# Minibinder variants against a DUF3291 domain-containing protein

Target, a DUF3291 domain-containing protein: MSHRYHLAQVNIARARAPMDHPLMRGFVEQLAPINALAEASPGFVWRLQTEEGDATSIQAFDDPQIIVNLSLWDSLEALRDYVYAGPHLELLKQRKEWMEKVDGPSLALWWLPAGQLPTLEDARRALQSLAERGSTAEAFSFARPFAAPSTQSLPA

Starting binder: SEDDDARIERAPQYPDALLSALREFRAANAGGDPAYLATVDRAIEAVERGDVRGARRNLRRLLGDKDNPELRESLIAYMMDQLHPYLGLAQ

Predicted starting complex, target first:
Amino acid sequence: MSHRYHLAQVNIARARAPMDHPLMRGFVEQLAPINALAEASPGFVWRLQTEEGDATSIQAFDDPQIIVNLSLWDSLEALRDYVYAGPHLELLKQRKEWMEKVDGPSLALWWLPAGQLPTLEDARRALQSLAERGSTAEAFSFARPFAAPSTQSLPA
Amino acid sequence: SEDDDARIERAPQYPDALLSALREFRAANAGGDPAYLATVDRAIEAVERGDVRGARRNLRRLLGDKDNPELRESLIAYMMDQLHPYLGLAQ
């Protein structure tokens, strides 16, 4: 099925230590299995990664311990189904020992025309929009989602 | 379900994030089913006093409720928004 829009998802968390610190070894070892599960999931489109296959070395924010995950999915349902799959939770044991939540919104969703890739600037803008205005058509949360735009039904 | 069991077991270990999710859900659904909301209030109270077992018990009731599927799904969405670093959404 051809989708006219893809759902972009950004989430951030603050690592308790740098990625090369021994405390983070368990987290780093889980990245490849988790990313493989995402890539195998129905509706997966794309994820931000370096040549090494993950995004942990990318500094999207002033705090270098903030880890950014940015991905594209066919639909909200596809992303929800991936998140609901139980095996992912088992691969990320002891997450509290590795990560802490940032202040303010740490996850944002938005629709992007198919064929485009989101940028880190888009991701920062989406998180800021959610913080300042809550869920809108420009950026929203799982709790207050917005439908993909339609060329047959333009917003008033 | 297995995803619900994992959320129930892990979420009380992150009391600030869980409390945010429960409080935002409660505010957004003030007109919802009174019995469901009373269980949410008990979950909030358990988290506030550090009662991990009480929080898990009340979450089991909330996430296992078959009479309020729309409220249950909404609660799950609030938990996903707040607890994602701890519940496996990250990549």

All structures and rankings described here came from computational prediction, not from experimental measurement.

## Y78A

The first mutant shortened binder Y78, which lay against target A143 from helix 5, to alanine. It ranked far worse than the starting design and could not be placed reliably on the target. The ring may have supported the interface or the binder's own fold.

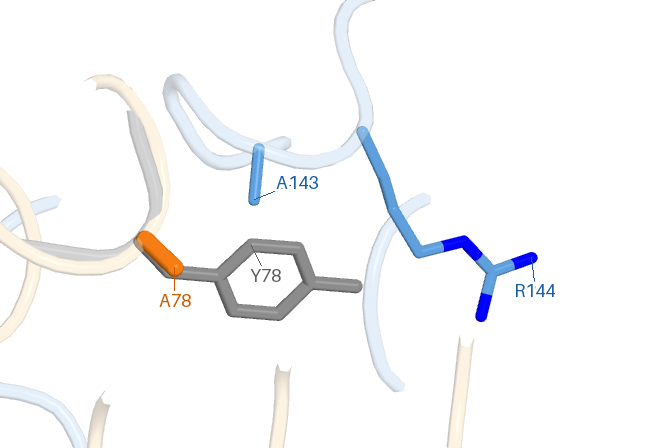
Y78A overlaid on the earlier pose, with the old side chain gray, the new one orange and target A143 and R144 blue. Here and below, any dashes link polar atoms that lie close in one sampled model; some don't hold up in repeat predictions, and the text doesn't count them.

## Y78L

Leucine replaced the same binder tyrosine beside target A143. This mutant also ranked far worse than the start. Its binding mode was uncertain, suggesting that hydrophobicity alone could not substitute for tyrosine.

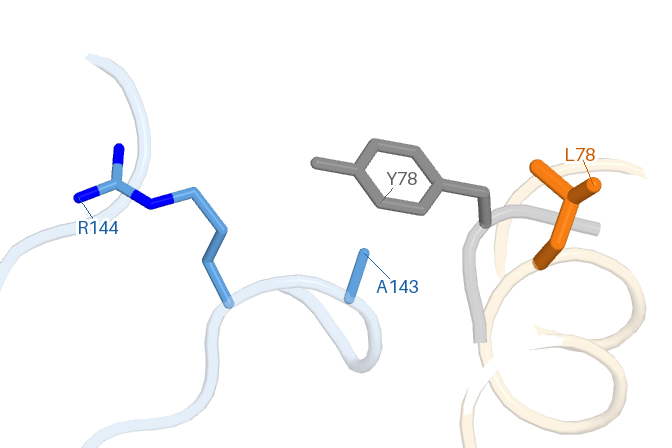
Y78L beside target A143 and R144.

## D81N

Binder D81 in helix 5, changed here to asparagine, hydrogen-bonded to target S141 and the backbone of F142 and A143. The result ranked far worse, with no dependable model of the complex. Since asparagine is similar in size, the site probably favored the charge or paired acceptor oxygens of a carboxylate.

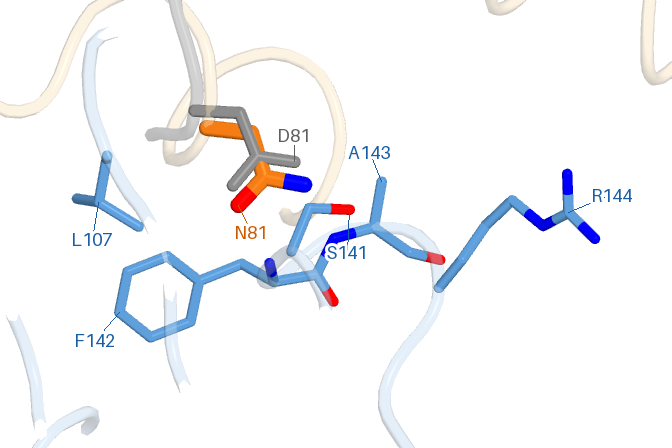
D81N overlaid on the earlier pose, near target S141, F142 and A143.

## A77L and L87F

This mutant enlarged binder A77, which sat against target F142 and A143 from helix 5, and binder loop residue L87, which grazed target L89. It ranked far worse. No reliable complex emerged; leucine may have crowded position 77, but neither change was tested alone.

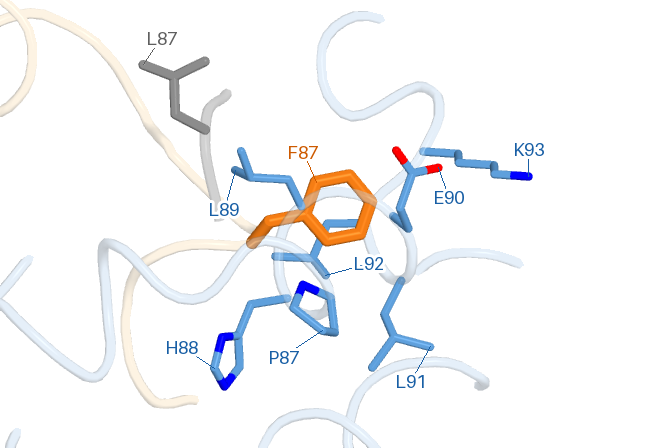
L87F overlaid on the earlier pose, near target H88, L89 and L92.

## Y86F and G88L

Before these changes, binder Y86 in helix 5 touched target R95 and K96 and hydrogen-bonded to the K101 backbone. Binder loop residue G88 brushed target Y82, H88, L89 and L92. The pair ranked worse and left the binder's placement uncertain. Either losing the hydroxyl or replacing a small, flexible glycine could have been responsible.

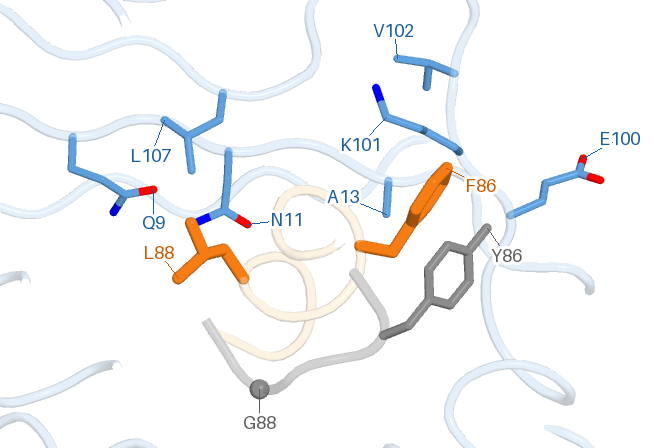
G88L and Y86F overlaid on the earlier pose, near target N11, K101 and L107.

## Y78Q

Glutamine took the place of binder Y78, the neighbor of target A143. This mutant ranked far worse and had no well-defined position on the target. With small, aliphatic and polar replacements all disfavored, tyrosine's large aromatic side chain appeared to matter.

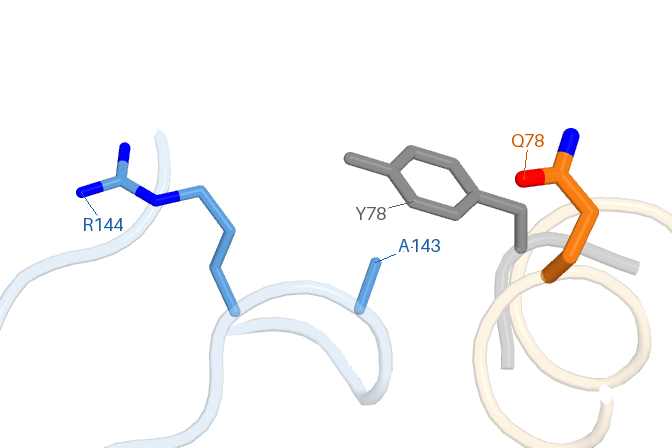
Y78Q next to target A143 and R144.

## D81L and L89M

These changes replaced binder D81, hydrogen-bonded to the target's S141–A143 loop, and binder loop residue L89, which touched target V83 and L107. Together they ranked far worse, and new contacts could not be assigned. Loss of the aspartate's hydrogen bonds would fit the D81N result, although methionine may have contributed.

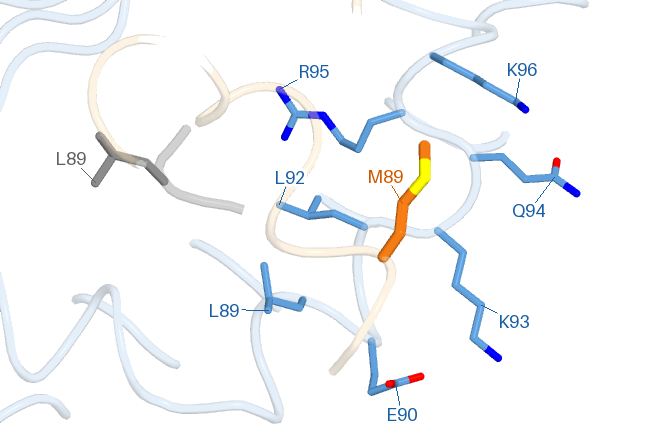
Binder L89M overlaid on the earlier pose, near target L92, K93 and K96.

## A6I and A77V

Branched side chains replaced binder A6, facing target L89 from helix 1, and binder A77, facing target F142 and A143. The mutant ranked far worse, without a trustworthy docked structure. Limited room at position 77 was again plausible, but its effect was not isolated.

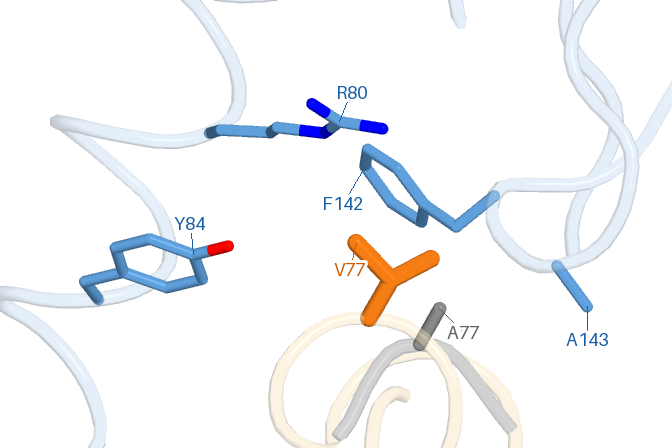
A77V among target R80, Y84, F142 and A143.

## E73F

Binder E73 in helix 5, which had no consistent target contact, became phenylalanine. This ranked far worse, leaving the start as the running best. The predicted complex was unreliable, and the contacts did not explain the result. Removing a negative charge near target R80 was one possible cause.

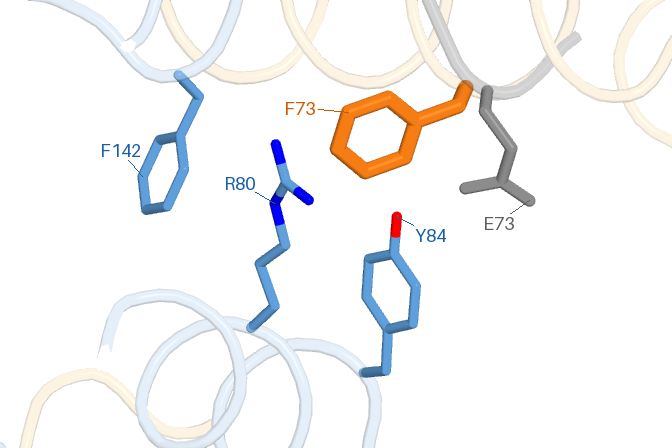
E73F overlaid on the earlier pose, near target R80, Y84 and F142.

## R7F

In helix 1, phenylalanine replaced binder R7, which rested on target Y84. The mutant ranked far better and became the running best.

F7 kept the contact with target Y84, which also gained a hydrogen bond from binder D4. Binder E73 formed a salt bridge with target R80, although binder R72 brought a like charge close to it. Binder H84 and Y86 lost hydrogen bonds to the target backbone, and binder P85 lost contact with target A13. An aromatic ring probably suited the hydrophobic surface around Y84 better than a flexible, charged arginine.

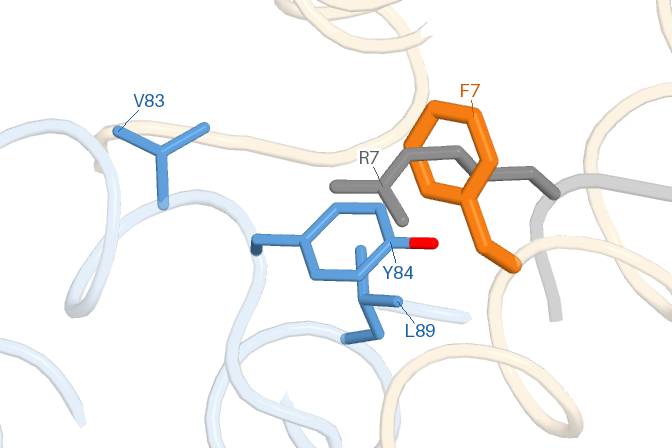
R7F with target V83, Y84 and L89.

## L89I

Binder L89, which now touched target N11, Y82 and V83, was changed to isoleucine. The ranking was essentially unchanged, and the change was not kept. I89 contacted target Q9 and V83, while binder Q91 reached target F27 and L31. The isomers apparently offered comparable packing.

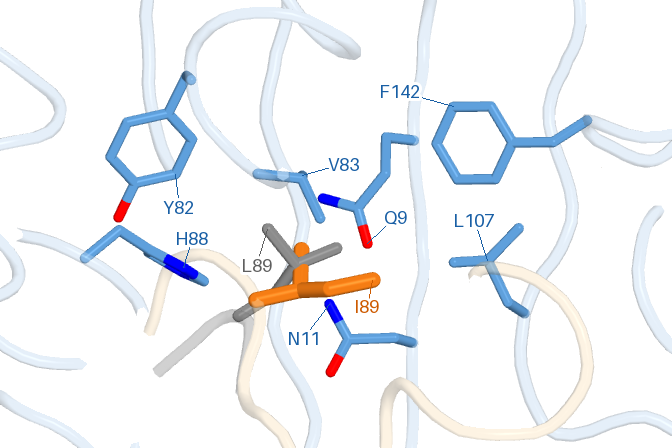
Binder L89I among target Q9, N11, Y82 and V83.

## R10F and H84A

This mutant changed binder R10 in helix 1, which touched target K93 and hydrogen-bonded to its backbone. It also changed binder H84 in helix 5, which hydrogen-bonded to target S106 and lay against S106 and L107. It ranked better, and both changes joined R7F in the running best.

F10 met target L89 and L92, a suitably nonpolar surface for a ring. A84 stayed against target S106 and L107, and its backbone hydrogen-bonded to target N11. Binder P85 gained contact with target K101 and S106, and binder Y86 with target R95, while binder R72 no longer lay close to target R80. Hydrophobic packing, a closer fit of helix 5, or both may have helped.

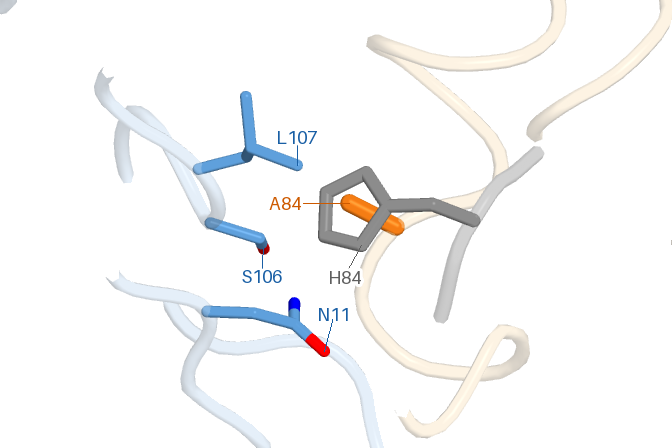
H84A with target N11, S106 and L107.

## M80D and A90I

The residues changed here were binder M80 in helix 5, nestled among target R80, V83, Y84 and F142, and binder loop residue A90, against target R47. The combination ranked far worse and yielded no credible binding mode. Burying a carboxylate in a largely hydrophobic site was a likely cost, though added bulk at position 90 could also have mattered.

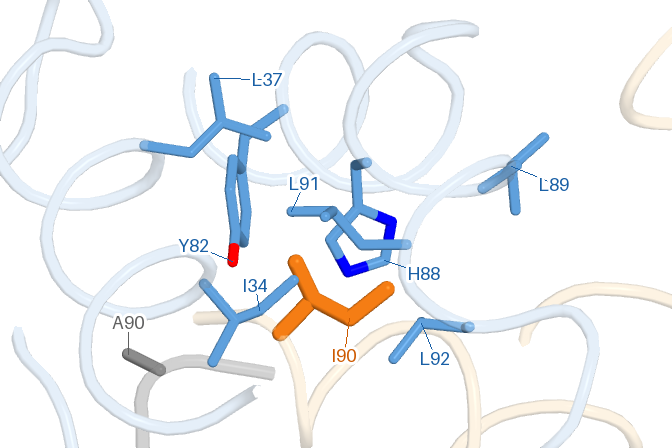
A90I overlaid on the earlier pose, near target I34, Y82 and H88.

## D4M

Methionine replaced binder D4, a helix 1 residue that touched and hydrogen-bonded to target Y84. The mutant ranked worse. M4 still touched Y84 but made no hydrogen bond, and binder F7 lost its contact with that ring. These losses probably outweighed new packing between binder L89 and target Y82.

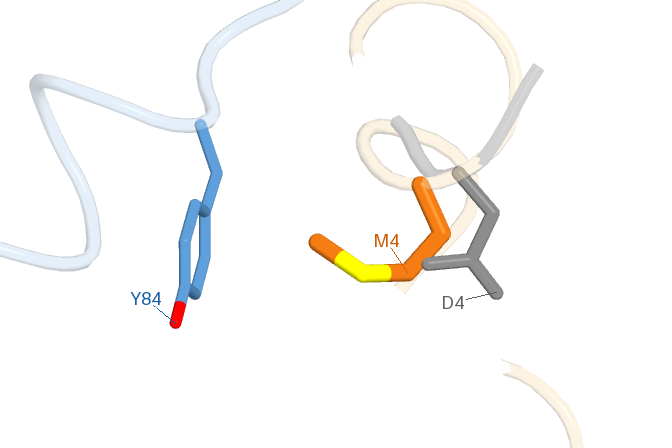
D4M beside target Y84.

## Y86Q

Binder Y86, lying along target R95 and K96, became glutamine. This change ranked worse than the running best. Q86 only grazed target K101, and binder F10, P85 and L87 lost contacts with target L92, K101 and V83, respectively. Binder L89 gained a backbone hydrogen bond to target N11, and binder A90 reached target I34. The broad ring likely fitted the long arginine and lysine side chains better.

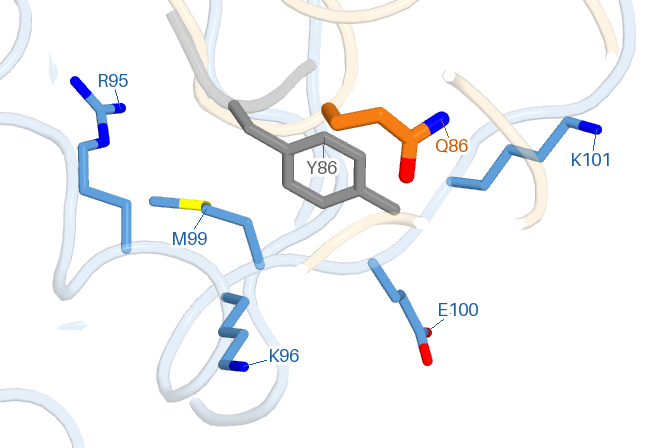
Y86Q near target R95, K96, M99 and K101.

## P12L and L89I

This pair changed binder P12 in helix 1, which had no persistent target contact, and binder L89, then touching target Q9, N11 and V83. The mutant ranked better and was carried forward as the running best.

I89 kept those contacts and added target Y82, while the backbone of binder L87 hydrogen-bonded to target N11. L12 made no lasting contact, but removing proline may have steadied the helix. L89I alone had been neutral in a different background, so the gain could not be assigned to either change.

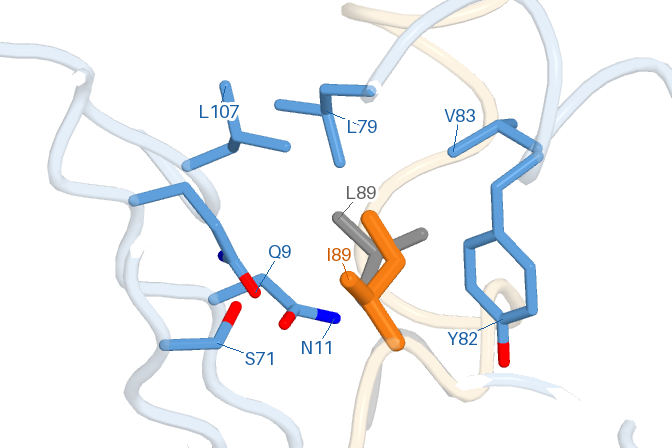
Binder L89I with target Q9, N11, Y82 and V83.

## R72Y and A90E

Tyrosine replaced binder R72, which skimmed target Y84 from helix 5, and glutamate replaced binder A90, beside target R47. The pair ranked far worse.

Y72 remained marginal to the interface. E90 lay against target R47, N69 and S71 and hydrogen-bonded to Q9, N69 and the L70 backbone, while binder I89 reached target L79. However, binder A84 and L87 lost their backbone hydrogen bonds to target N11, and binder Q91 lost its packing against target N69. These losses, or the cost of burying a charge, may have outweighed the new contacts, though neither change was isolated.

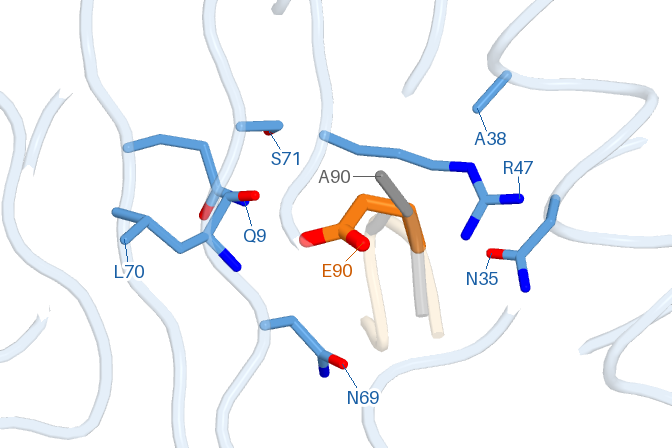
A90E among target Q9, R47, N69, L70 and S71.

## Final design and target preferences

The best design overall carried R7F, R10F, P12L, H84A and L89I, and ranked far better than the start.

Final binder: SEDDDAFIEFALQYPDALLSALREFRAANAGGDPAYLATVDRAIEAVERGDVRGARRNLRRLLGDKDNPELRESLIAYMMDQLAPYLGIAQ

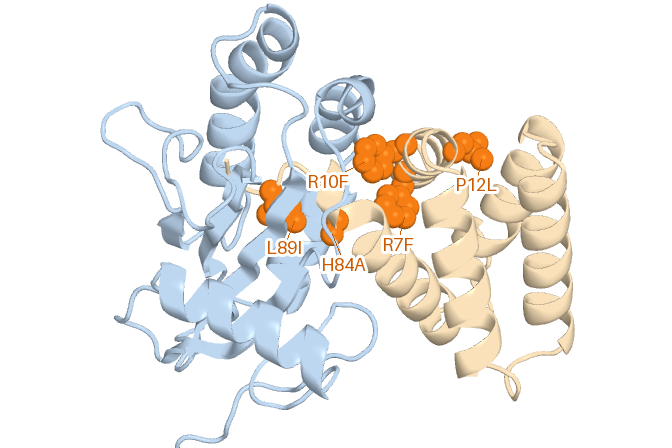
The final complex, with the target pale blue, the binder pale orange and side chains that differ from the start as orange spheres.

In binder helix 1, the predictions favored phenylalanine at position 7 against target Y84 and L89, supported by a hydrogen-bonding aspartate at position 4. In helix 5, they favored tyrosines at positions 78 and 86, near target A143 and R95, and aspartate at position 81 for the target's S141–A143 loop. Glutamate was preferred to phenylalanine at position 73.

Evidence from paired changes was less direct. It favored binder F10 against target L89 and L92, a small A84, a helix-compatible L12, and hydrophobic residues at positions 80 and 89 around target V83. The predictions argued against replacing binder D4, Y78, D81 or Y86 and, more tentatively, against bulk at binder positions 77, 88 and 90, charge at position 80, and loss of the backbone hydrogen bonds to target N11.